Biochemist: The target is a putative ribosomal RNA large subunit methyltransferase H from Archaea: MIRVVCVGRLKSEFALLQEEYLKRIRGLGKIEVIEVKQDKDILNHIKRGSTYVCDERGKELTSQEFSNLLKEDVNFVIGGPEGFSMDIPGERISFSKMTFSHQLFRIMLLEQIYRGLCILHNHPYPK

The starting antibody Fv is: VH: EVQLVESGGGLVQPGRSLRLSCAASGFTVSEYTMHWARQVPGKGLEWVSGIQLYGGDIEYADSVKGRFAMSRDNAKNSLYLEMNSLRTEDTALYYCAKEIFTLRNPNLYGMDVWGQGTTVTVSS VL: DIQMTQSPSSLSASVGDRVTITCRASQSIFSKLSWYQQKPGKAPKLLINSASTLQSGVPPWFSGSGSGTDFTLTISSLQPEDFATYYCQQTRSELLTFGQGTKVEIK

Co-folded model of the target and the binder:
Amino acid sequence: MIRVVCVGRLKSEFALLQEEYLKRIRGLGKIEVIEVKQDKDILNHIKRGSTYVCDERGKELTSQEFSNLLKEDVNFVIGGPEGFSMDIPGERISFSKMTFSHQLFRIMLLEQIYRGLCILHNHPYPK
Amino acid sequence: EVQLVESGGGLVQPGRSLRLSCAASGFTVSEYTMHWARQVPGKGLEWVSGIQLYGGDIEYADSVKGRFAMSRDNAKNSLYLEMNSLRTEDTALYYCAKEIFTLRNPNLYGMDVWGQGTTVTVSS
Amino acid sequence: DIQMTQSPSSLSASVGDRVTITCRASQSIFSKLSWYQQKPGKAPKLLINSASTLQSGVPPWFSGSGSGTDFTLTISSLQPEDFATYYCQQTRSELLTFGQGTKVEIK
Repeated sequence: MIRVVCVGRLKSEFALLQEEYLKRIRGLGKIEVIEVKQDKDILNHIKRGSTYVCDERGKELTSQEFSNLLKEDVNFVIGGPEGFSMDIPGERISFSKMTFSHQLFRIMLLEQIYRGLCILHNHPYPK
Repeated sequence: EVQLVESGGGLVQPGRSLRLSCAASGFTVSEYTMHWARQVPGKGLEWVSGIQLYGGDIEYADSVKGRFAMSRDNAKNSLYLEMNSLRTEDTALYYCAKEIFTLRNPNLYGMDVWGQGTTVTVSS
Repeated sequence: DIQMTQSPSSLSASVGDRVTITCRASQSIFSKLSWYQQKPGKAPKLLINSASTLQSGVPPWFSGSGSGTDFTLTISSLQPEDFATYYCQQTRSELLTFGQGTKVEIK
């Protein structure tokens, strides 16, 4: 089970991309995306498993390394535009040292989840 | 210095109610996932209920769901188990327990601190 | 619910023996398994978390292995203080479950 807990709602253009990636991901595994209004509510939706907090200062992962995180129950946490107002337990991970908007980052995370599941299932990644 | 002390056990008739307490010292109960477990003397361990570290979501074993209610009082640093509609098969030694948690490695699980237990006997 | 089946239910062994206890889950729990030791009249003691990680202060002759559905606790050289009942517990689900226990007795 993959859980993505995010602060805020997507704008309509990003919401369409999210639905496309969720469709692809659900062909290979189970995923739930949970949107909360405030970062204090994130912790109500984290379940047992491994928790990773997305942070540009976190450990940079290759696609192969990221795919290994998907082998068990996992929670991914994405903060809002203001970041976090409290400590969220979990290992910090990143895809780049660059800073991205939280909406674009959510789409990037979903793409990496799909790519990671393709790696684990020896499924060709659609171009 | 980390300690859990259960109390409130006793002899009760079937169909009656009992409230167990668990007082914690040396740590703050709201910072950990906390559990109740029980054991019939000479028998195995059975998990009863748990209250999650964050959000306070509460889960129950099917055998007690709808009859038992777990709660936490942060001001008293204590847990409670309200046991209603008691049956003879609820007779056991009841433990409270703390689950492992560290911020550096939150992905560790297991009950690392247990109380000594309080005995509940349900009989006519 | 994830059911845990532990075997054997009891065994007799001598000091110095290698003891192996197994635990099987009804579905994959990855490595989310804990082992406990319980001596008569005492609360359980956590020995191993995450299938193979020894808790601080646990003697080095204890080890755990396995992933998925099949797990093993090994006592490589049984000591007099190790005669006890041992329980596995799955920790993947918020609905925690224990195995039935294995009593290790003096032969």

Where do they meet?

Structural biologist: Mainly at target loops around Arg48, Glu72 and Pro89. Binder residues are marked HC (heavy chain) or LC (light chain), numbered sequentially along each; unmarked residues are the target's. HC Glu99 forms a salt bridge with Arg48, LC Arg92 forms one with Asp73, and the heavy chain's third loop, CDR-H3, covers Pro89. Every structure and outcome here is a computed prediction, not an assay result.

Biochemist: What happens in the first round, with HC Tyr54Phe and LC Ser93Thr/Glu94Asp?

Structural biologist: HC Tyr54 rests on Leu43 and Pro89, LC Ser93 grazes Arg48, and LC Glu94 lies against Lys47 and Arg48. Computed binding holds level, so the start remains the working design. HC Phe54 also touches Ile46, while LC Thr93 hydrogen-bonds through its backbone to Arg48 and LC Asp94 pairs with that arginine. These conservative swaps seem to trade comparable contacts.

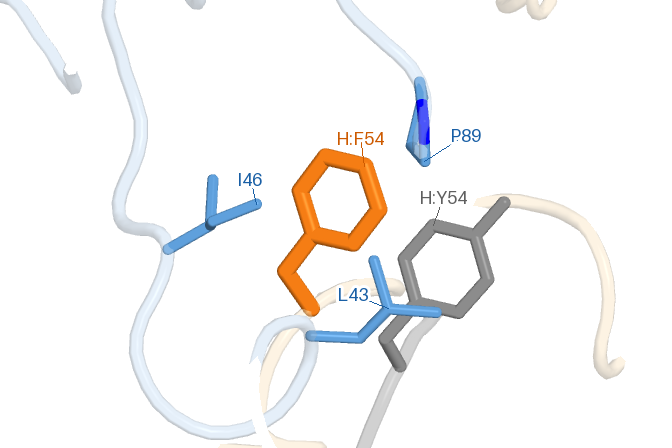
HC Tyr54Phe beside Leu43, Ile46 and Pro89, with the old side chain gray, the new orange and target residues blue. Only one of the repeated predictions is pictured each time, with dashes for its possible hydrogen bonds; the description keeps to bonds found in a majority of the models.

Biochemist: And HC Leu103Lys with LC Lys32Arg?

Structural biologist: HC Leu103 sits on Pro89; LC Lys32 only brushes Ser50 and Glu72. Computed binding goes up, and both edits enter the working design. LC Arg32 contacts Gly49, hydrogen-bonds to Ser50 and forms a salt bridge with Glu72, while HC Lys103 skims Asp87, Pro89 and Gly90. Arginine's broad charged tip plausibly helps, though neither edit is isolated.

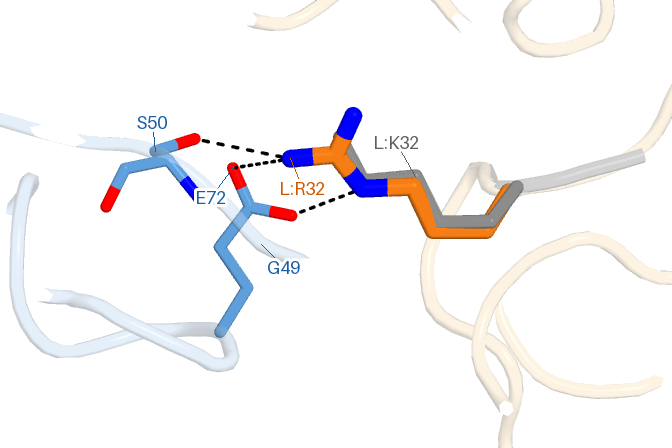
LC Lys32Arg with Gly49, Ser50 and Glu72.

Biochemist: What about HC Phe101Val/Pro106Gln?

Structural biologist: Both original residues touch Pro89, and HC Pro106 also meets Gly90. Computed binding is essentially unchanged, and neither edit stays. HC Val101 loses steady contact, while HC Gln106 hydrogen-bonds to Thr51, perhaps offsetting the lost packing.

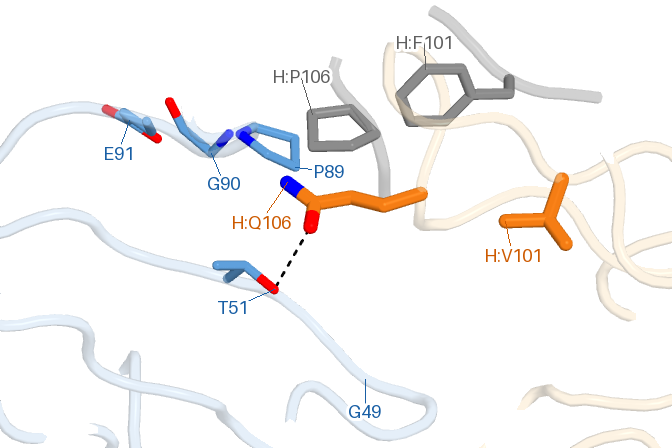
HC Phe101Val/Pro106Gln near Thr51, Pro89 and Gly90.

Biochemist: HC Tyr54Gln/Phe101Tyr?

Structural biologist: HC Tyr54 covers Leu43, Ile46 and Pro89, and HC Phe101 shares Pro89. The pair is computed to be unfavorable. HC Gln54 hardly reaches Leu43, and HC Tyr101 hardly reaches Pro89. Loosening both nonpolar contacts at once may be the cost.

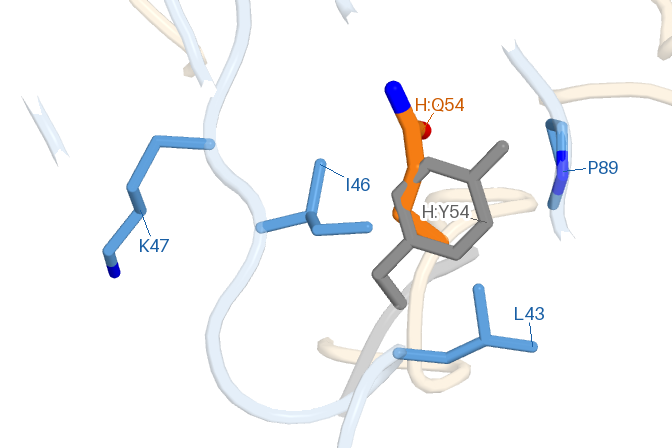
HC Tyr54Gln near Leu43, Ile46 and Pro89.

Biochemist: How does HC Tyr32Asn/Tyr54Gln/Pro106Asn fare?

Structural biologist: HC Tyr32 has no steady contact, HC Tyr54 covers that same patch, and HC Pro106 meets Pro89 and Gly90. Computed binding rises, and all three are carried forward. HC Asn32 stays clear, HC Gln54 leans on Leu43, and HC Asn106 on Ser50. Elsewhere, HC Lys103 gains a salt bridge with Asp87 and LC Leu96 meets Arg48, although HC Asn107 loses its Thr51 bond. Replacing proline may let the loop resettle; the ring at HC 54 is dispensable in this combination.

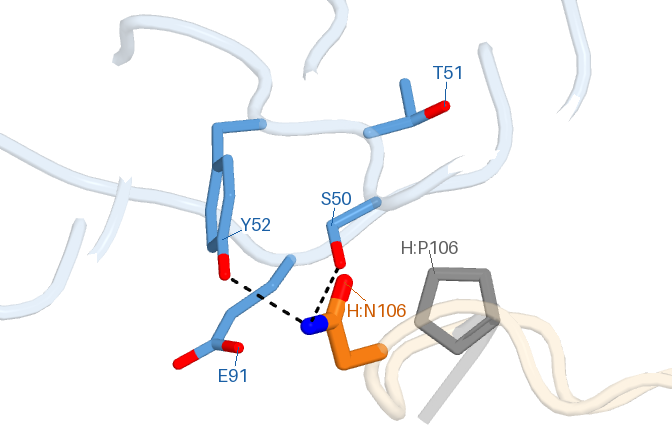
HC Pro106Asn near Ser50 and Thr51, with the old binder laid onto the new pose.

Biochemist: Next, HC Thr33Pro/Leu53Gln/Ile100Leu?

Structural biologist: Only HC Leu53 touches the target, lightly, at Leu43 and Pro89. Computed binding goes down. The replacements add no contacts, and HC Tyr109 loses its hydrogen bond to the Gly49 backbone, suggesting an indirect effect on loop shape.

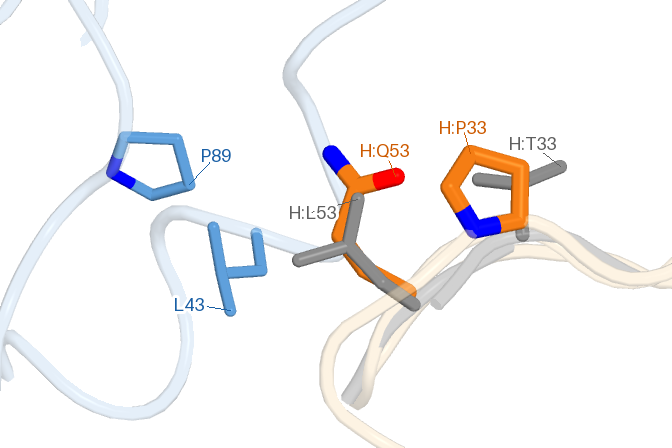
HC Thr33Pro/Leu53Gln with Leu43 and Pro89.

Biochemist: HC Leu53Asn with LC Ser93Ala?

Structural biologist: HC Leu53 skims Leu43 and Pro89, and LC Ser93 skims Arg48. Computed binding falls sharply. The pose shifts: HC Asn53 bonds to the Lys37 backbone, LC Ala93 ends up near Arg9 through Ser12, and the Asp87 salt bridge disappears. The old contacts don't explain so large a move.

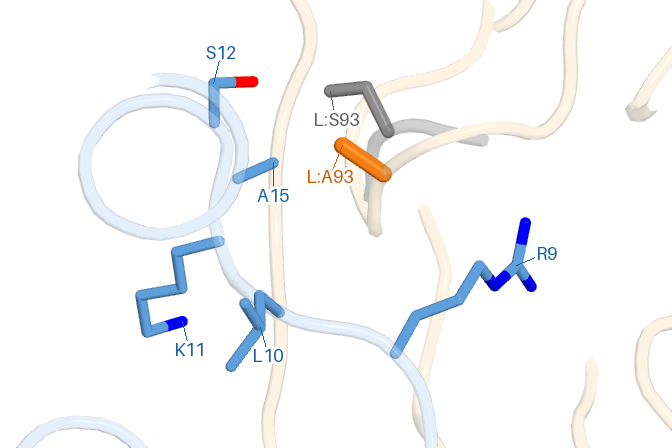
LC Ser93Ala near Arg9 through Ser12, with the old binder laid onto the new pose.

Biochemist: What comes of HC Asp57Asn with LC Leu96Trp?

Structural biologist: HC Asp57 grazes Asn44, and LC Leu96 rests against Arg48. This round is computed to be strongly unfavorable. HC Asn57 bonds to the Asn44 backbone and LC Trp96 still meets Arg48, but LC Thr91 loses its backbone hydrogen bond to that arginine. The bulky indole may disturb its seating.

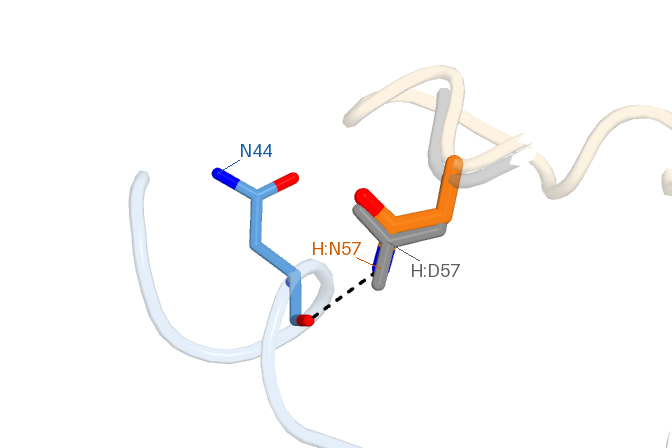
HC Asp57Asn beside Asn44.

Biochemist: And HC Asn107His with LC Arg32Asn?

Structural biologist: HC Asn107 lies against Ser50, while LC Arg32 engages Gly49, Ser50 and Glu72. Computed binding drops steeply. The complex can't be placed reliably, so new contacts are unknown. Asparagine lacks arginine's reach and charge, and histidine may fit poorly beside Ser50.

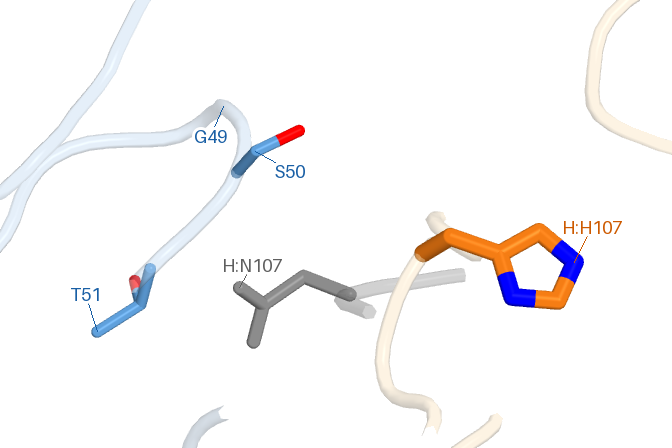
HC Asn107His near Gly49, Ser50 and Thr51, with the variant laid onto the earlier pose.

Biochemist: HC Ile100Leu/Thr102Asn?

Structural biologist: Neither residue touches the target steadily. Computed binding goes up, and the pair joins the working design. The replacements make no steady contact either, but HC Lys103 and HC Asn106 settle onto Pro89, and HC Asn105 forms a backbone-to-backbone hydrogen bond with Thr51. HC Arg104 gives up a salt bridge with Asp87 yet escapes the like charge of the target's Arg92, and HC Tyr109 leaves Arg48. The gain probably comes from reshaping CDR-H3.

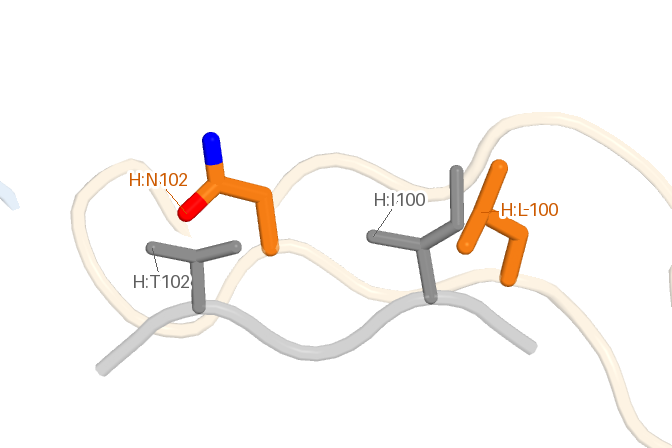
HC Ile100Leu/Thr102Asn, with no target residue close enough to draw.

Biochemist: What about HC Leu53Ile/Gly55Asp with LC Phe30Tyr?

Structural biologist: HC Leu53 now has no steady contact, HC Gly55 brushes Asn44, and LC Phe30 lies on Glu72. The set is computed to be unfavorable. HC Ile53 stays clear, HC Asp55 grazes Leu43 and Asn44, and LC Tyr30 keeps Glu72. Such similar contacts leave the decline unexplained.

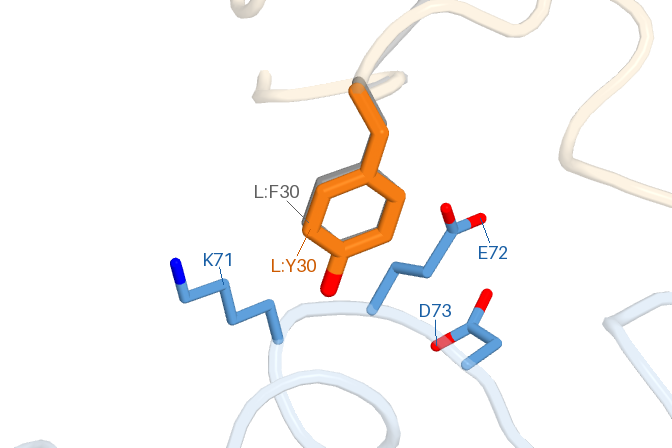
LC Phe30Tyr with Lys71, Glu72 and Asp73.

Biochemist: HC Leu108Phe with LC Leu96Pro?

Structural biologist: HC Leu108 presses against Arg48, which LC Leu96 now only skims. Computed binding declines. Both replacements keep those contacts, and new bonds form to Lys47 and Gly49, but HC Phe101 leaves Pro89 and HC Lys103 loses its backbone bond to Gly90. CDR-H3 appears to slip off the Pro89 side.

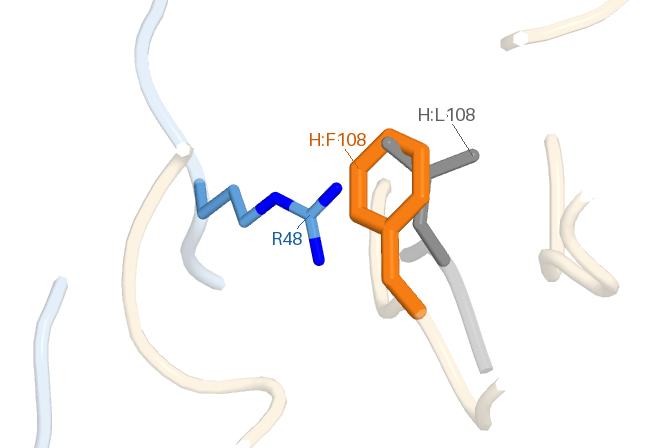
HC Leu108Phe beside Arg48.

Biochemist: And HC Lys103Tyr/Leu108Pro?

Structural biologist: HC Lys103 engages Asp87, Pro89 and Gly90, and HC Leu108 meets Arg48. Down goes computed binding, by a wide margin. HC Tyr103 retains Pro89 and Gly90 but cannot form the salt bridge. HC Pro108 still touches Arg48, yet neighboring HC Asn107 loses its hydrogen bonds to Ser50, possibly because proline constrains the backbone.

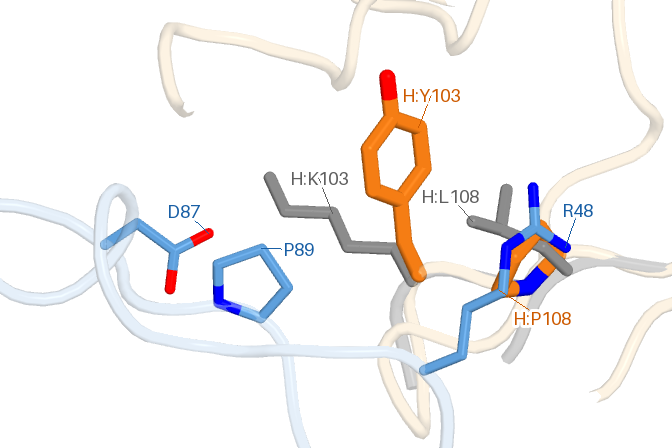
HC Lys103Tyr/Leu108Pro with Arg48, Asp87 and Pro89.

Biochemist: HC Leu108Asn with LC Arg92Tyr?

Structural biologist: HC Leu108 flanks Arg48, and LC Arg92 pairs with Asp73. The combination is computed to be highly unfavorable, with no dependable pose. Removing a positive charge and a nonpolar support together may cost too much anchoring.

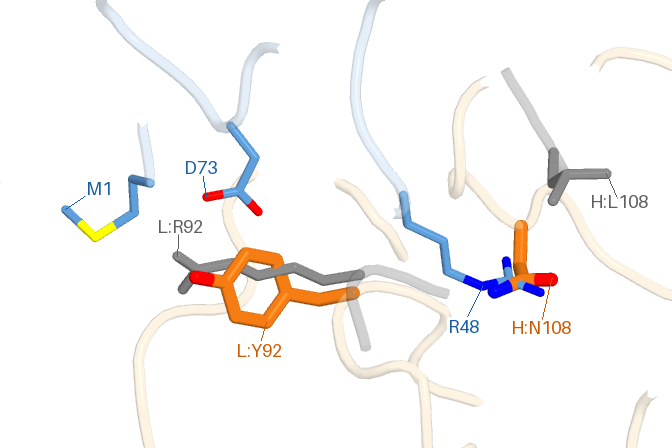
HC Leu108Asn and LC Arg92Tyr near Arg48 and Asp73, with the variant laid onto the earlier pose.

Biochemist: How about HC Leu53Tyr/Leu108Met with LC Leu96Thr?

Structural biologist: HC Leu53 is clear of the target; the other two leucines border Arg48, LC Leu96 loosely. Computed binding falls far. HC Tyr53 reaches Pro89, HC Met108 keeps Arg48, and LC Thr96 loses contact. HC Lys103 also loses its Asp87 salt bridge, which the added packing apparently cannot replace.

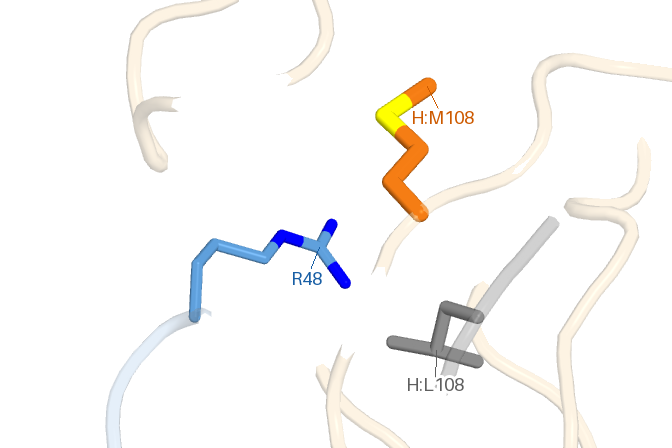
HC Leu108Met beside Arg48.

Biochemist: HC Phe101Trp/Asn105Gln with LC Leu96Ile?

Structural biologist: HC Phe101 sits on Pro89, HC Asn105 bonds to the Thr51 backbone, and LC Leu96 grazes Arg48. Computed binding goes down heavily. HC Trp101 and LC Ile96 keep their contacts, but HC Gln105 merely brushes Glu91. HC Arg104 regains Asp87 while losing its backbone bond to Glu91 and approaching the target's Arg92 again. Larger side chains may displace the loop.

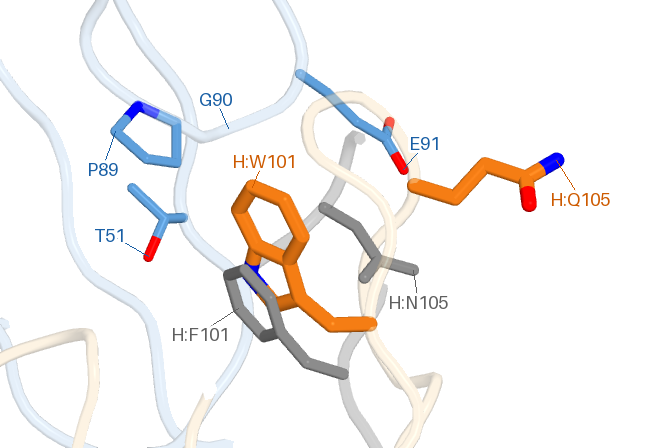
HC Phe101Trp/Asn105Gln near Thr51, Pro89 and Glu91.

Biochemist: And HC Asn107Val/Leu108Ser?

Structural biologist: HC Asn107 hydrogen-bonds to Ser50, and HC Leu108 lies along Arg48. The result is computed to be very unfavorable. HC Val107 loses contact, HC Ser108 scarcely reaches Arg48, and the grip on Asp87 and Pro89 weakens despite new bonds around Arg48. Valine has no amide to offer, and serine little surface.

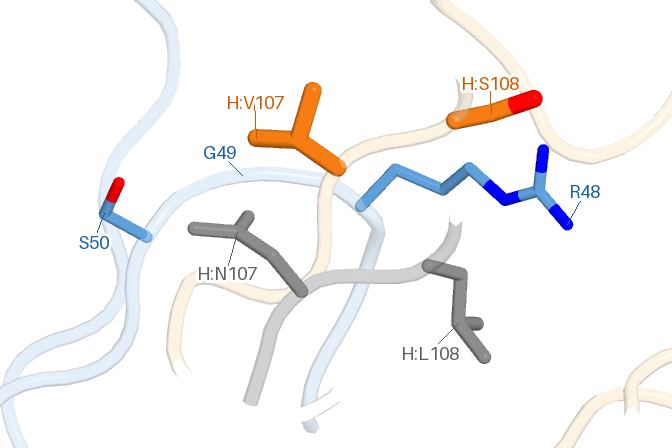
HC Asn107Val/Leu108Ser with Arg48, Gly49 and Ser50.

Biochemist: Which design comes out best overall?

Structural biologist: The one carrying HC Tyr32Asn/Tyr54Gln/Ile100Leu/Thr102Asn/Leu103Lys/Pro106Asn and LC Lys32Arg. Its computed binding is far above the start's, with a confidently predicted interface. Its sequence is: VH: EVQLVESGGGLVQPGRSLRLSCAASGFTVSENTMHWARQVPGKGLEWVSGIQLQGGDIEYADSVKGRFAMSRDNAKNSLYLEMNSLRTEDTALYYCAKELFNKRNNNLYGMDVWGQGTTVTVSS VL: DIQMTQSPSSLSASVGDRVTITCRASQSIFSRLSWYQQKPGKAPKLLINSASTLQSGVPPWFSGSGSGTDFTLTISSLQPEDFATYYCQQTRSELLTFGQGTKVEIK

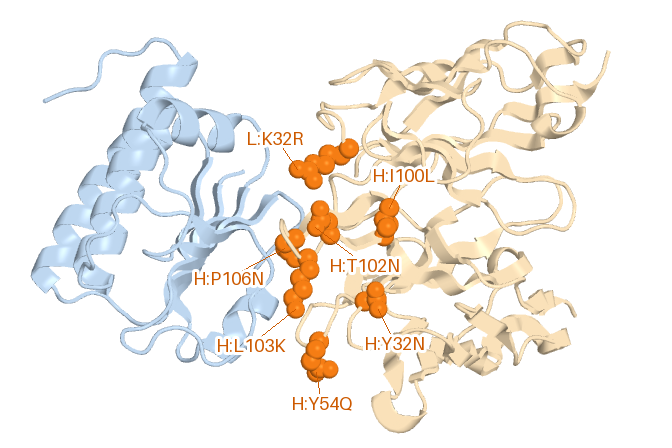
The final complex, target pale blue and binder pale orange, with side chains differing from the start as orange spheres.

Biochemist: So what does this target want from a binder?

Structural biologist: The predictions favor surrounding Arg48 with an acid at HC 99, leucine at HC 108, and hydrogen bonds from LC Thr91 and LC Glu94. They favor long, positive side chains facing the acids: LC Arg32 at Glu72, LC Arg92 at Asp73 and HC Lys103 at Asp87. HC Phe101 covers Pro89, compact asparagines at HC 105 to 107 bond along Ser50 and Thr51, and CDR-H3's backbone pairs with Gly90 and Glu91.

They disfavor removing those positive charges, bringing HC Arg104 near the target's Arg92, or replacing HC Leu53, HC Asn107, HC Leu108 or LC Leu96, though these changes always come bundled with others. Even residues without target contact deserve attention, since they appear to shape the loop that carries the interface.